# Substitutions in a minibinder against a histidine kinase domain

The binder covered one face of a helix, and the start of the following loop, in a signal transduction histidine kinase dimerisation/phosphoacceptor domain-containing protein from a Betaproteobacteria bacterium. All structures and changes in binding described here were computed, and none was checked by experiment.

Target sequence: MMSSHPDHPISEAGSRASEHAAQEVRRLMHELMNQLEIISGCAHLVGLHPALGTTERDDIQRILSAVGQSRALAQDLGQRLISPGQ

Starting 91-residue minibinder: MSEKELLAKYARELQNRLYEKYGEFPVEVKIDGIKVVVTENGIFIQTENGVKVYVRLDGDEVYPYNLNDLGKEYDVEEAKEIIEEILELLR

A model of the two together, with the target as the first chain:
């Protein structure tokens, strides 16, 4: 009775739930980053085609720029969800 | 050494060789008609006969993806053999 664990049930359950949510955010971020990597890599593969005209090359660069912006947004979102209140 | 371990070894060797030669990622090259794009995260390969694969490197793990059928893994031994061939062409 004397070792009543004052922080045990609520504190430990809250920490595990928060850690589980953070792990899920990291997993989703990792999956999202993998998909963005695939989009980027495929765009680069298309860019290696020798018959591309200027319009197609320009479109590829626009795709790559949008992927870069999407990666930055995803990283920012993930950091906010894992470490709120920064 | 398992097939996945060999794939990871060869993929990292290819990544390192191309990074060493070109100095930055992404490395975008054609080697004997094979299109190769190397990043920090893995290797994209497109052959003339239509094979398209992404070999993702994640620490010591390796994950080959079939880019022609985005729900499926690519065969590990075939991915390894493709990378072995690219390494031989670079020698």
């Amino acid at each position: 009775m004397m070792s009543s664990h004052p922080d045990h049930p609520i504190s430990e359950a809250g920490s595990r739930a928060s850690e589980h949510a953070a792990q899920e955010v990291r997993r989703l971020m990792h999956e999202l980053m993998n998909q963005l990597e695939i989009i980027s890599g495929c765009a680069h593969l298309v860019g290696l085609h020798p018959a591309l005209g200027t319009t197609e090359r320009d479109d590829i660069q626009r795709i790559l720029s949008a992927v870069g912006q999407s990666r930055a947004l995803a990283q920012d979102l993930g950091q906010r969800l894992i470490s709120p209140g920064q | 050494m398992s097939e996945k371990e060999l794939l990871a070894k060869y993929a990292r060797e290819l990544q390192n060789r191309l990074y060493e030669k070109y100095g930055e990622f992404p490395v975008e090259v054609k080697i004997d008609g094979i299109k190769v794009v190397v990043t920090e995260n893995g290797i994209f390969i497109q052959t003339e006969n239509g094979v398209k694969v992404y070999v993702r490197l994640d620490g010591d793990e390796v994950y080959p993806y079939n880019l022609n059928d985005l729900g499926k893994e690519y065969d590990v031994e075939e991915a390894k053999e493709i990378i072995e061939e690219i390494l031989e062409l670079l020698r």

The target surface ran from polar N34 and E37, through I38, G41 and C42, to H44, L45 and L48. The binder met it with a β-sheet and adjoining loops. Each mutant was built from, and compared with, the best design up to that point, called the baseline.

## 1. F44M + Y65F

F44M + Y65F was computed to be strongly negative for binding. Binder F44, on strand 3, had covered target E37, I38, G41 and L45, while Y65, on strand 5, only grazed target N34. The mutant could not be placed reliably. Flexible methionine may have filled the space over glycine less well than a ring, although Y65F could also have contributed.

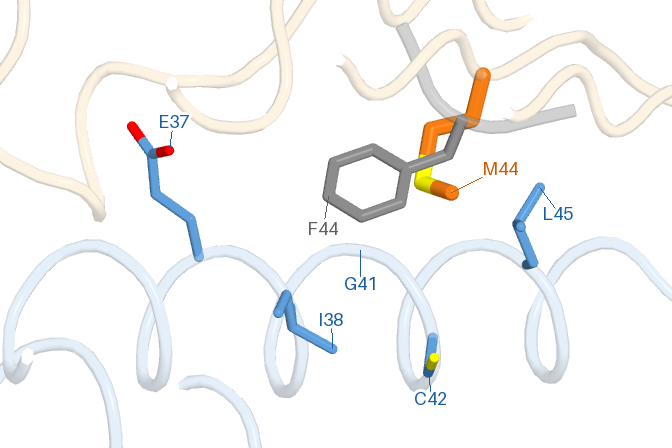
F44M near target E37, I38, G41, C42 and L45, with the old side chain gray, the new one orange and target residues blue. In every panel, a dashed line is a polar contact in that particular model; the text counts only contacts that most of the models share.

## 2. Y54D + Y65A

For Y54D + Y65A, the model expected binding to fall sharply. Binder Y54, on strand 4, had rested against target E37 and I38. No dependable complex emerged, plausibly because aspartate brought a negative charge near E37 while both substitutions removed aromatic bulk.

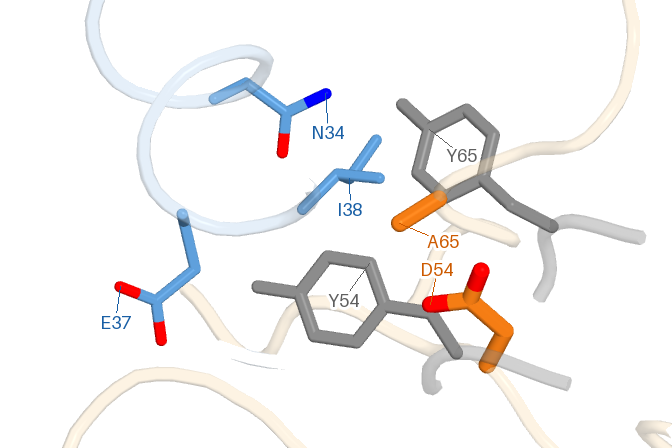
Y54D + Y65A laid onto the earlier design's pose, with target N34, E37 and I38.

## 3. F44D + Y54N

With F44D + Y54N, the binder was predicted to grip the target far less well. Both rings that had met target E37 and I38 became short polar groups, and the binding mode was uncertain. Burying aspartate against a largely nonpolar patch was probably costly.

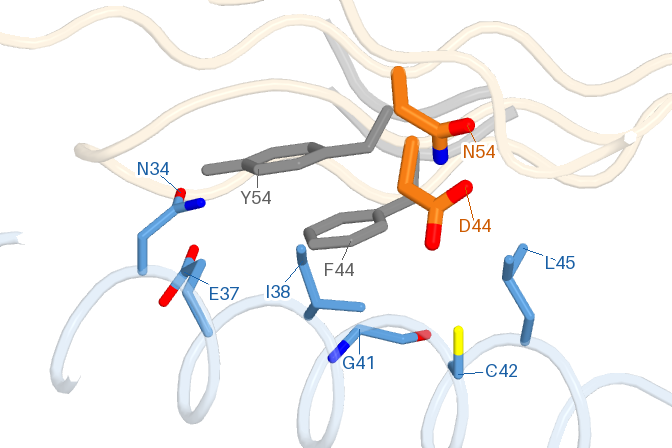
F44D + Y54N laid onto the earlier design's pose, with target N34, E37, I38, G41, C42 and L45.

## 4. F44Y + Y54H

Predicted affinity following F44Y + Y54H decreased greatly. Both positions retained rings, yet no trustworthy arrangement replaced their contacts around target E37 and I38. The added hydroxyl and the more polar histidine may have been difficult to accommodate together.

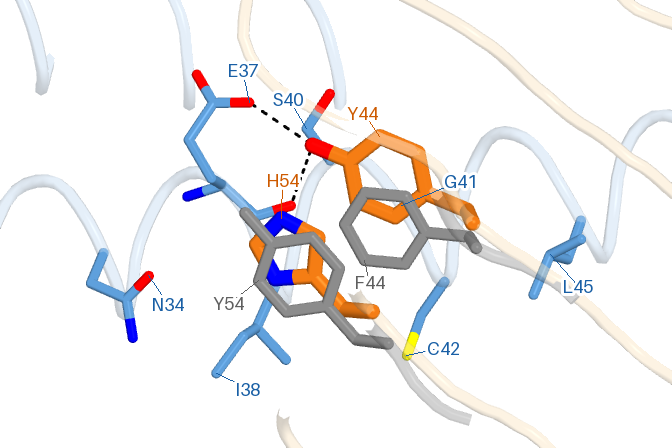
F44Y + Y54H with target N34, E37, I38, S40, G41, C42 and L45.

## 5. F44Y + Y54T

Against the baseline, F44Y + Y54T was computed to be roughly flat for binding. Binder Y44 hydrogen-bonded to target E37 and S40 and lay over G41 and H44, leaving I38 and L45. T54 touched only I38.

Binder V37 exchanged target L45 for L48, R56 reached target M33 and E37, and E28 lost its hold on target H44. Gains and losses apparently balanced, and the starting design remained the baseline. Comparison with mutant 4 suggested that tolerance of Y44 depended on its neighbor at position 54.

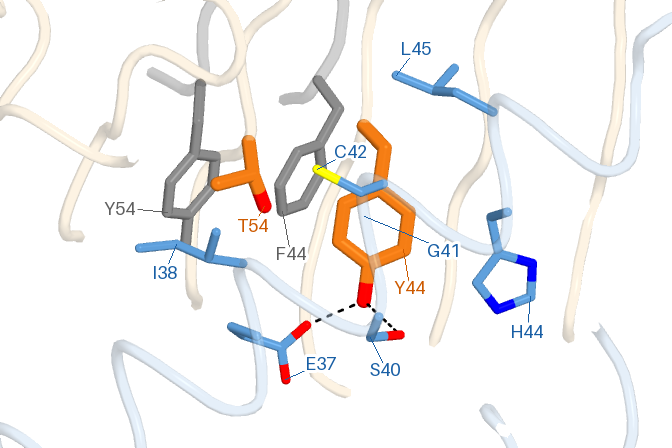
F44Y + Y54T with target E37, I38, S40, G41, C42, H44 and L45.

## 6. N41Y + F44Y

For N41Y + F44Y, binding was expected to drop steeply. Binder N41, in a loop, had hydrogen-bonded to target E37. The mutant had no reliable placement, perhaps because the added bulk at both positions crowded that glutamate.

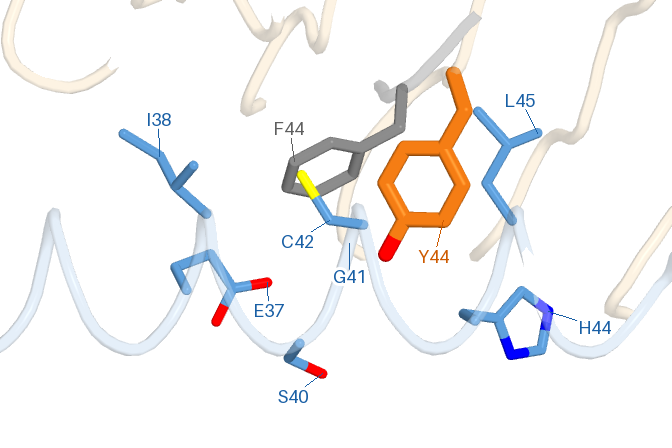
F44Y with target E37, I38, S40, G41, C42, H44 and L45.

## 7. F44W + Y65T

With F44W + Y65T, the modelled grip was much weaker. Where the binder would sit became unclear. Tryptophan may have been too large for the space F44 had occupied over target G41, and threonine may have altered the sheet near target N34. The effects were not separated.

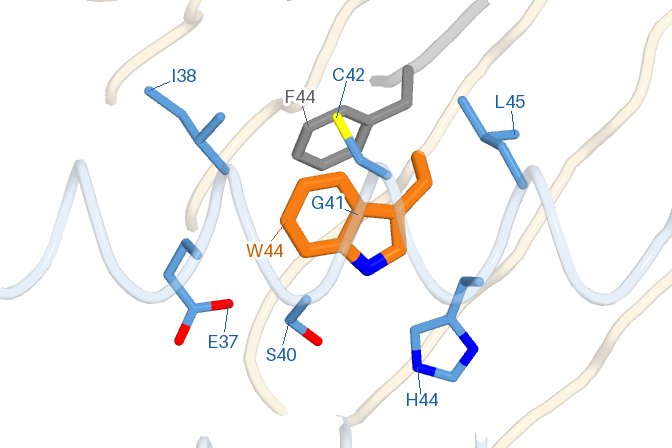
F44W with target E37, I38, S40, G41, C42, H44 and L45.

## 8. Y54F + Y65F

Following Y54F + Y65F, computed affinity decreased markedly. Each binder residue lost only a hydroxyl. F54 still lay against target E37 and I38, and F65 gave up a marginal contact with target N34. These small differences did not explain so large a loss.

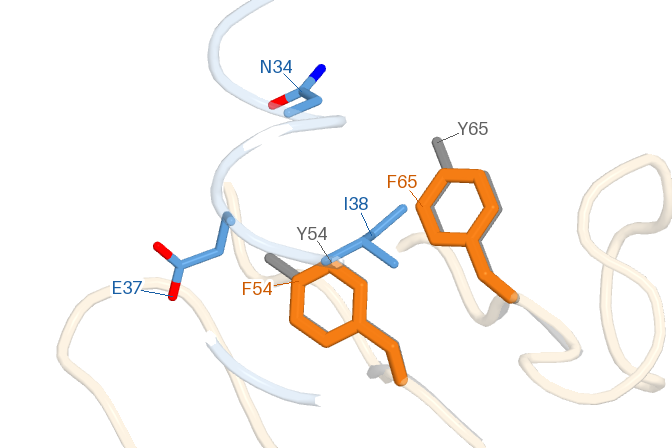
Y54F + Y65F with target N34, E37 and I38.

## 9. F44V + R56K

F44V + R56K was calculated to be heavily negative for binding. Binder R56, on strand 4, had hydrogen-bonded to target N34. No credible complex was obtained. Lysine could still donate a hydrogen bond, whereas valine seemed too short to span target E37 to L45 as F44 had.

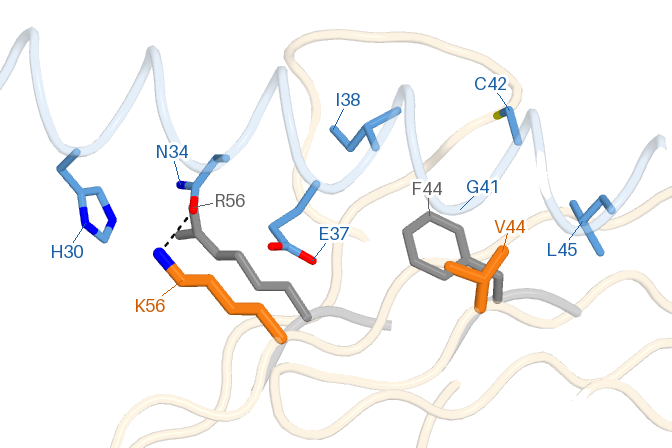
F44V + R56K with target H30, N34, E37, I38, G41, C42 and L45.

## 10. I45V + R56K

For I45V + R56K, the model expected binding to rise. Binder K56 kept the hydrogen bond to target N34 and added one to H30. On strand 3, binder I45 had made no lasting contact, and V45 only brushed target L45.

Lysine's flexible amine plausibly suited this polar end of the site, although neither substitution was tested alone. The result also pointed to F44V as the likelier liability in mutant 9. Both substitutions entered the baseline.

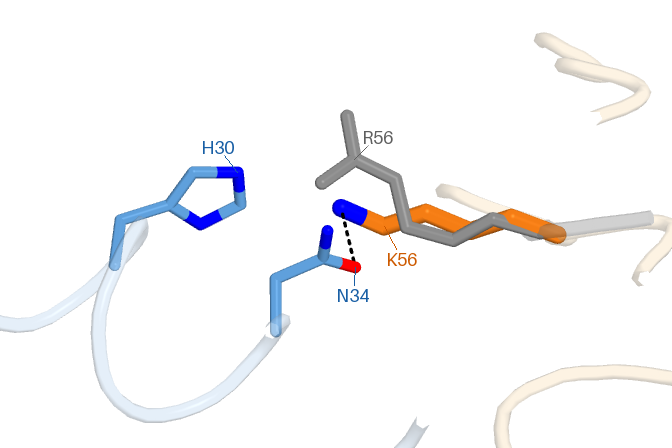
R56K with target H30 and N34.

## 11. K35S + V37Q

With K35S + V37Q, the binder was predicted to hold the target far more weakly. On strand 2, binder K35 had leaned on target L48, and V37 on target H44 and L45. The mutant's position was unresolved, possibly because both replacements offered less hydrocarbon surface to the leucines.

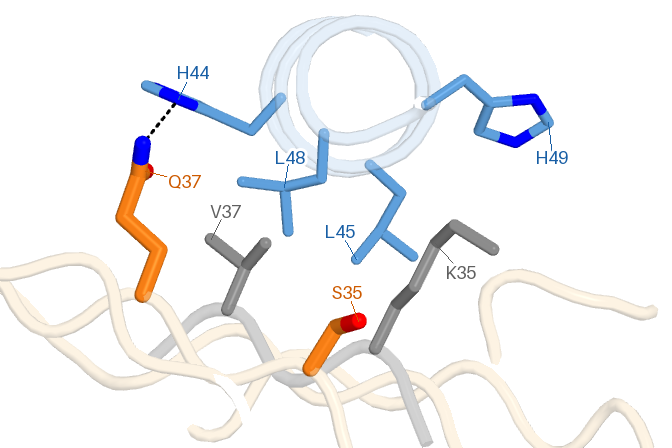
K35S + V37Q with target H44, L45, L48 and H49.

## 12. K35L + L67F

Predicted affinity after K35L + L67F decreased sharply. Binder K35 had contacted target L48, and loop residue L67 had met target C42. Both replacements were hydrophobic, yet no well-defined complex formed in the model. A mismatch in shape at either position could have been responsible.

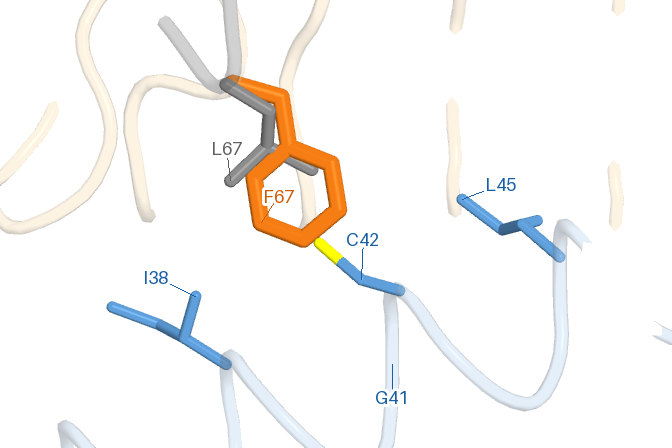
L67F with target I38, G41, C42 and L45.

## 13. E28Y + F44Y

E28Y + F44Y was computed to be very unfavorable for binding. Binder E28, on strand 1, had hydrogen-bonded to target H44 and touched L48. The mutant could not be positioned with certainty. Y44 again sat beside a ring at position 54, as in mutants 4 and 6, so E28Y was not necessarily the cause.

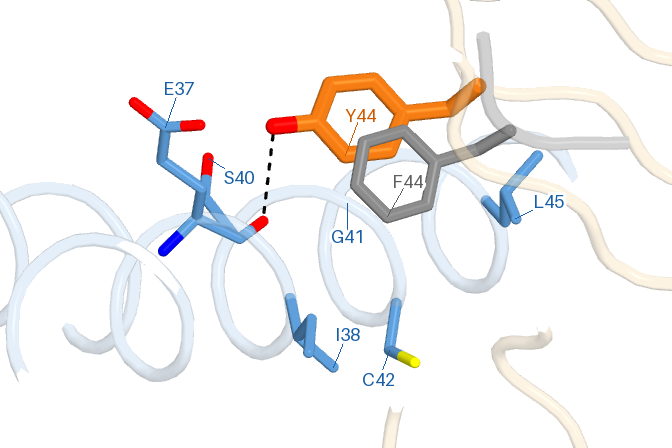
F44Y with target E37, I38, S40, G41, C42 and L45.

## 14. V27I + E28P

For V27I + E28P, binding was expected to rise. Binder P28 gave up glutamate's hydrogen bond and other contact with target H44 but stayed against L48, which binder K30 now also reached. Position 27, on strand 1, had no persistent target contact before or after.

Proline may have shaped the strand to fit around L48, or isoleucine may have improved the binder's internal packing. Both substitutions were carried into the baseline.

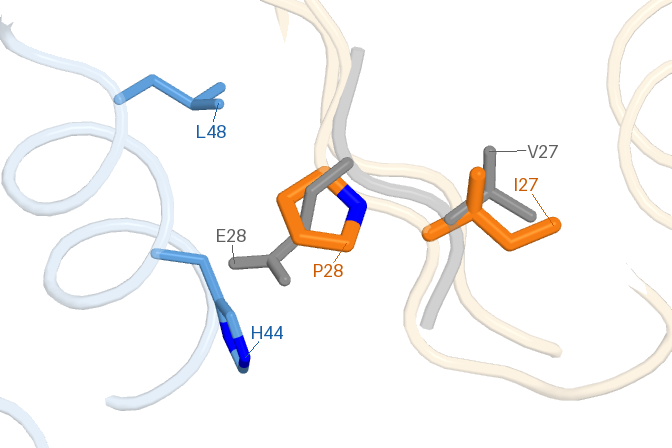
V27I + E28P with target H44 and L48.

## 15. N41Q + Q46S

With N41Q + Q46S, the predicted grip was much poorer. Binder Q41 still touched target E37 but lacked asparagine's hydrogen bond, and binder T39 lost its bond and contact there too. Y54 gained a hydrogen bond to E37, apparently without compensating. On strand 3, S46 touched target L45 as Q46 had, but binder K52 no longer did. Disruption around E37 was a plausible cause, though Q46S may have contributed.

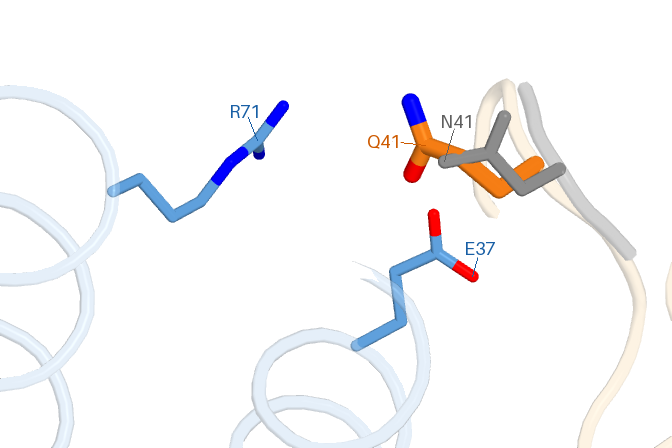
N41Q with target E37 and R71.

## 16. K4Y + K35P

Following K4Y + K35P, predicted affinity was approximately maintained. Binder position 4, in helix 1, stayed out of the interface, and P35 preserved the contact with target L48. Binder K30 gained a hydrogen bond to the L48 backbone and L67 reached target I38, while Q46 left target L45. Lysine's charge at position 35 thus appeared dispensable. Neither substitution was retained.

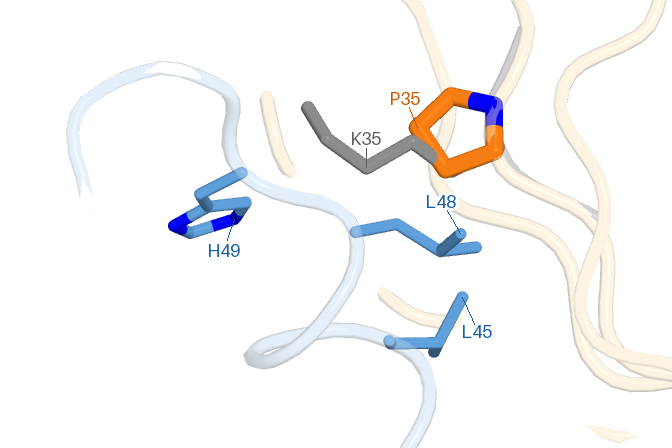
K35P with target L45, L48 and H49.

## 17. Q46E + Y74F

Q46E + Y74F was computed to be essentially neutral for binding. Binder E46 stayed against target L45 and added a hydrogen bond to H49, while binder K52 lost its L45 contact. Loop position 74 made no stable target contact in either form. The exposed hydrogen bond may only have offset the lost packing, and the baseline was unchanged.

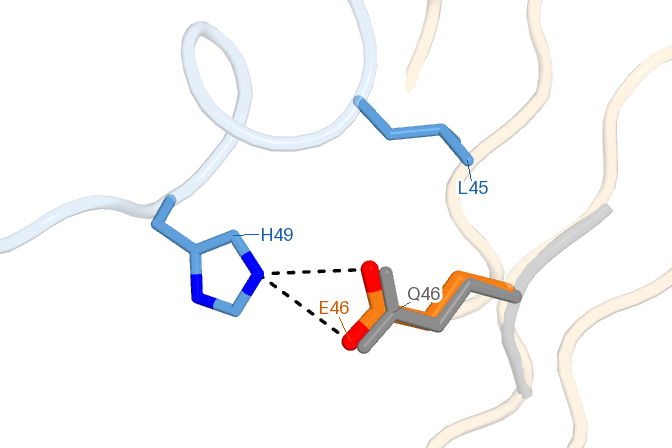
Q46E with target L45 and H49.

## Final design and target preferences

The best design was mutant 14, which carried V27I + E28P + I45V + R56K and was predicted to bind better than the starting design. Its interface was modelled with confidence, although binder K56 hydrogen-bonded only to target N34 there, leaving the earlier H30 bond uncertain.

Final sequence: MSEKELLAKYARELQNRLYEKYGEFPIPVKIDGIKVVVTENGIFVQTENGVKVYVKLDGDEVYPYNLNDLGKEYDVEEAKEIIEEILELLR

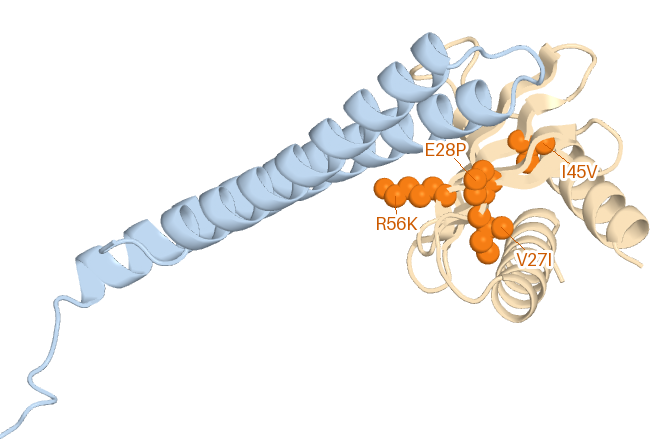
The final complex, with the target pale blue, the binder pale orange and side chains differing from the start as orange spheres.

The predictions favored a binder with an aromatic center: F44 over target G41, I38 and L45, with Y54 alongside. At the polar end, they favored short hydrogen-bonding side chains, T39 and N41, for target E37, and a long donor, K56, for N34. Elsewhere they favored nonpolar contact, from binder P26 and V37 at target H44, L67 at C42, and P28 and the hydrocarbon stems of K30 and K35 at L48. Position 46 accepted glutamine or glutamate beside target L45.

The predictions argued against mutants that replaced F44, apart from the neutral F44Y + Y54T pair, and against those that enlarged N41 or L67, made V37 polar or altered Y65. Extra hydrogen bonds did not reliably improve predicted binding. Because every mutant combined two substitutions, these preferences for individual positions remained inferences.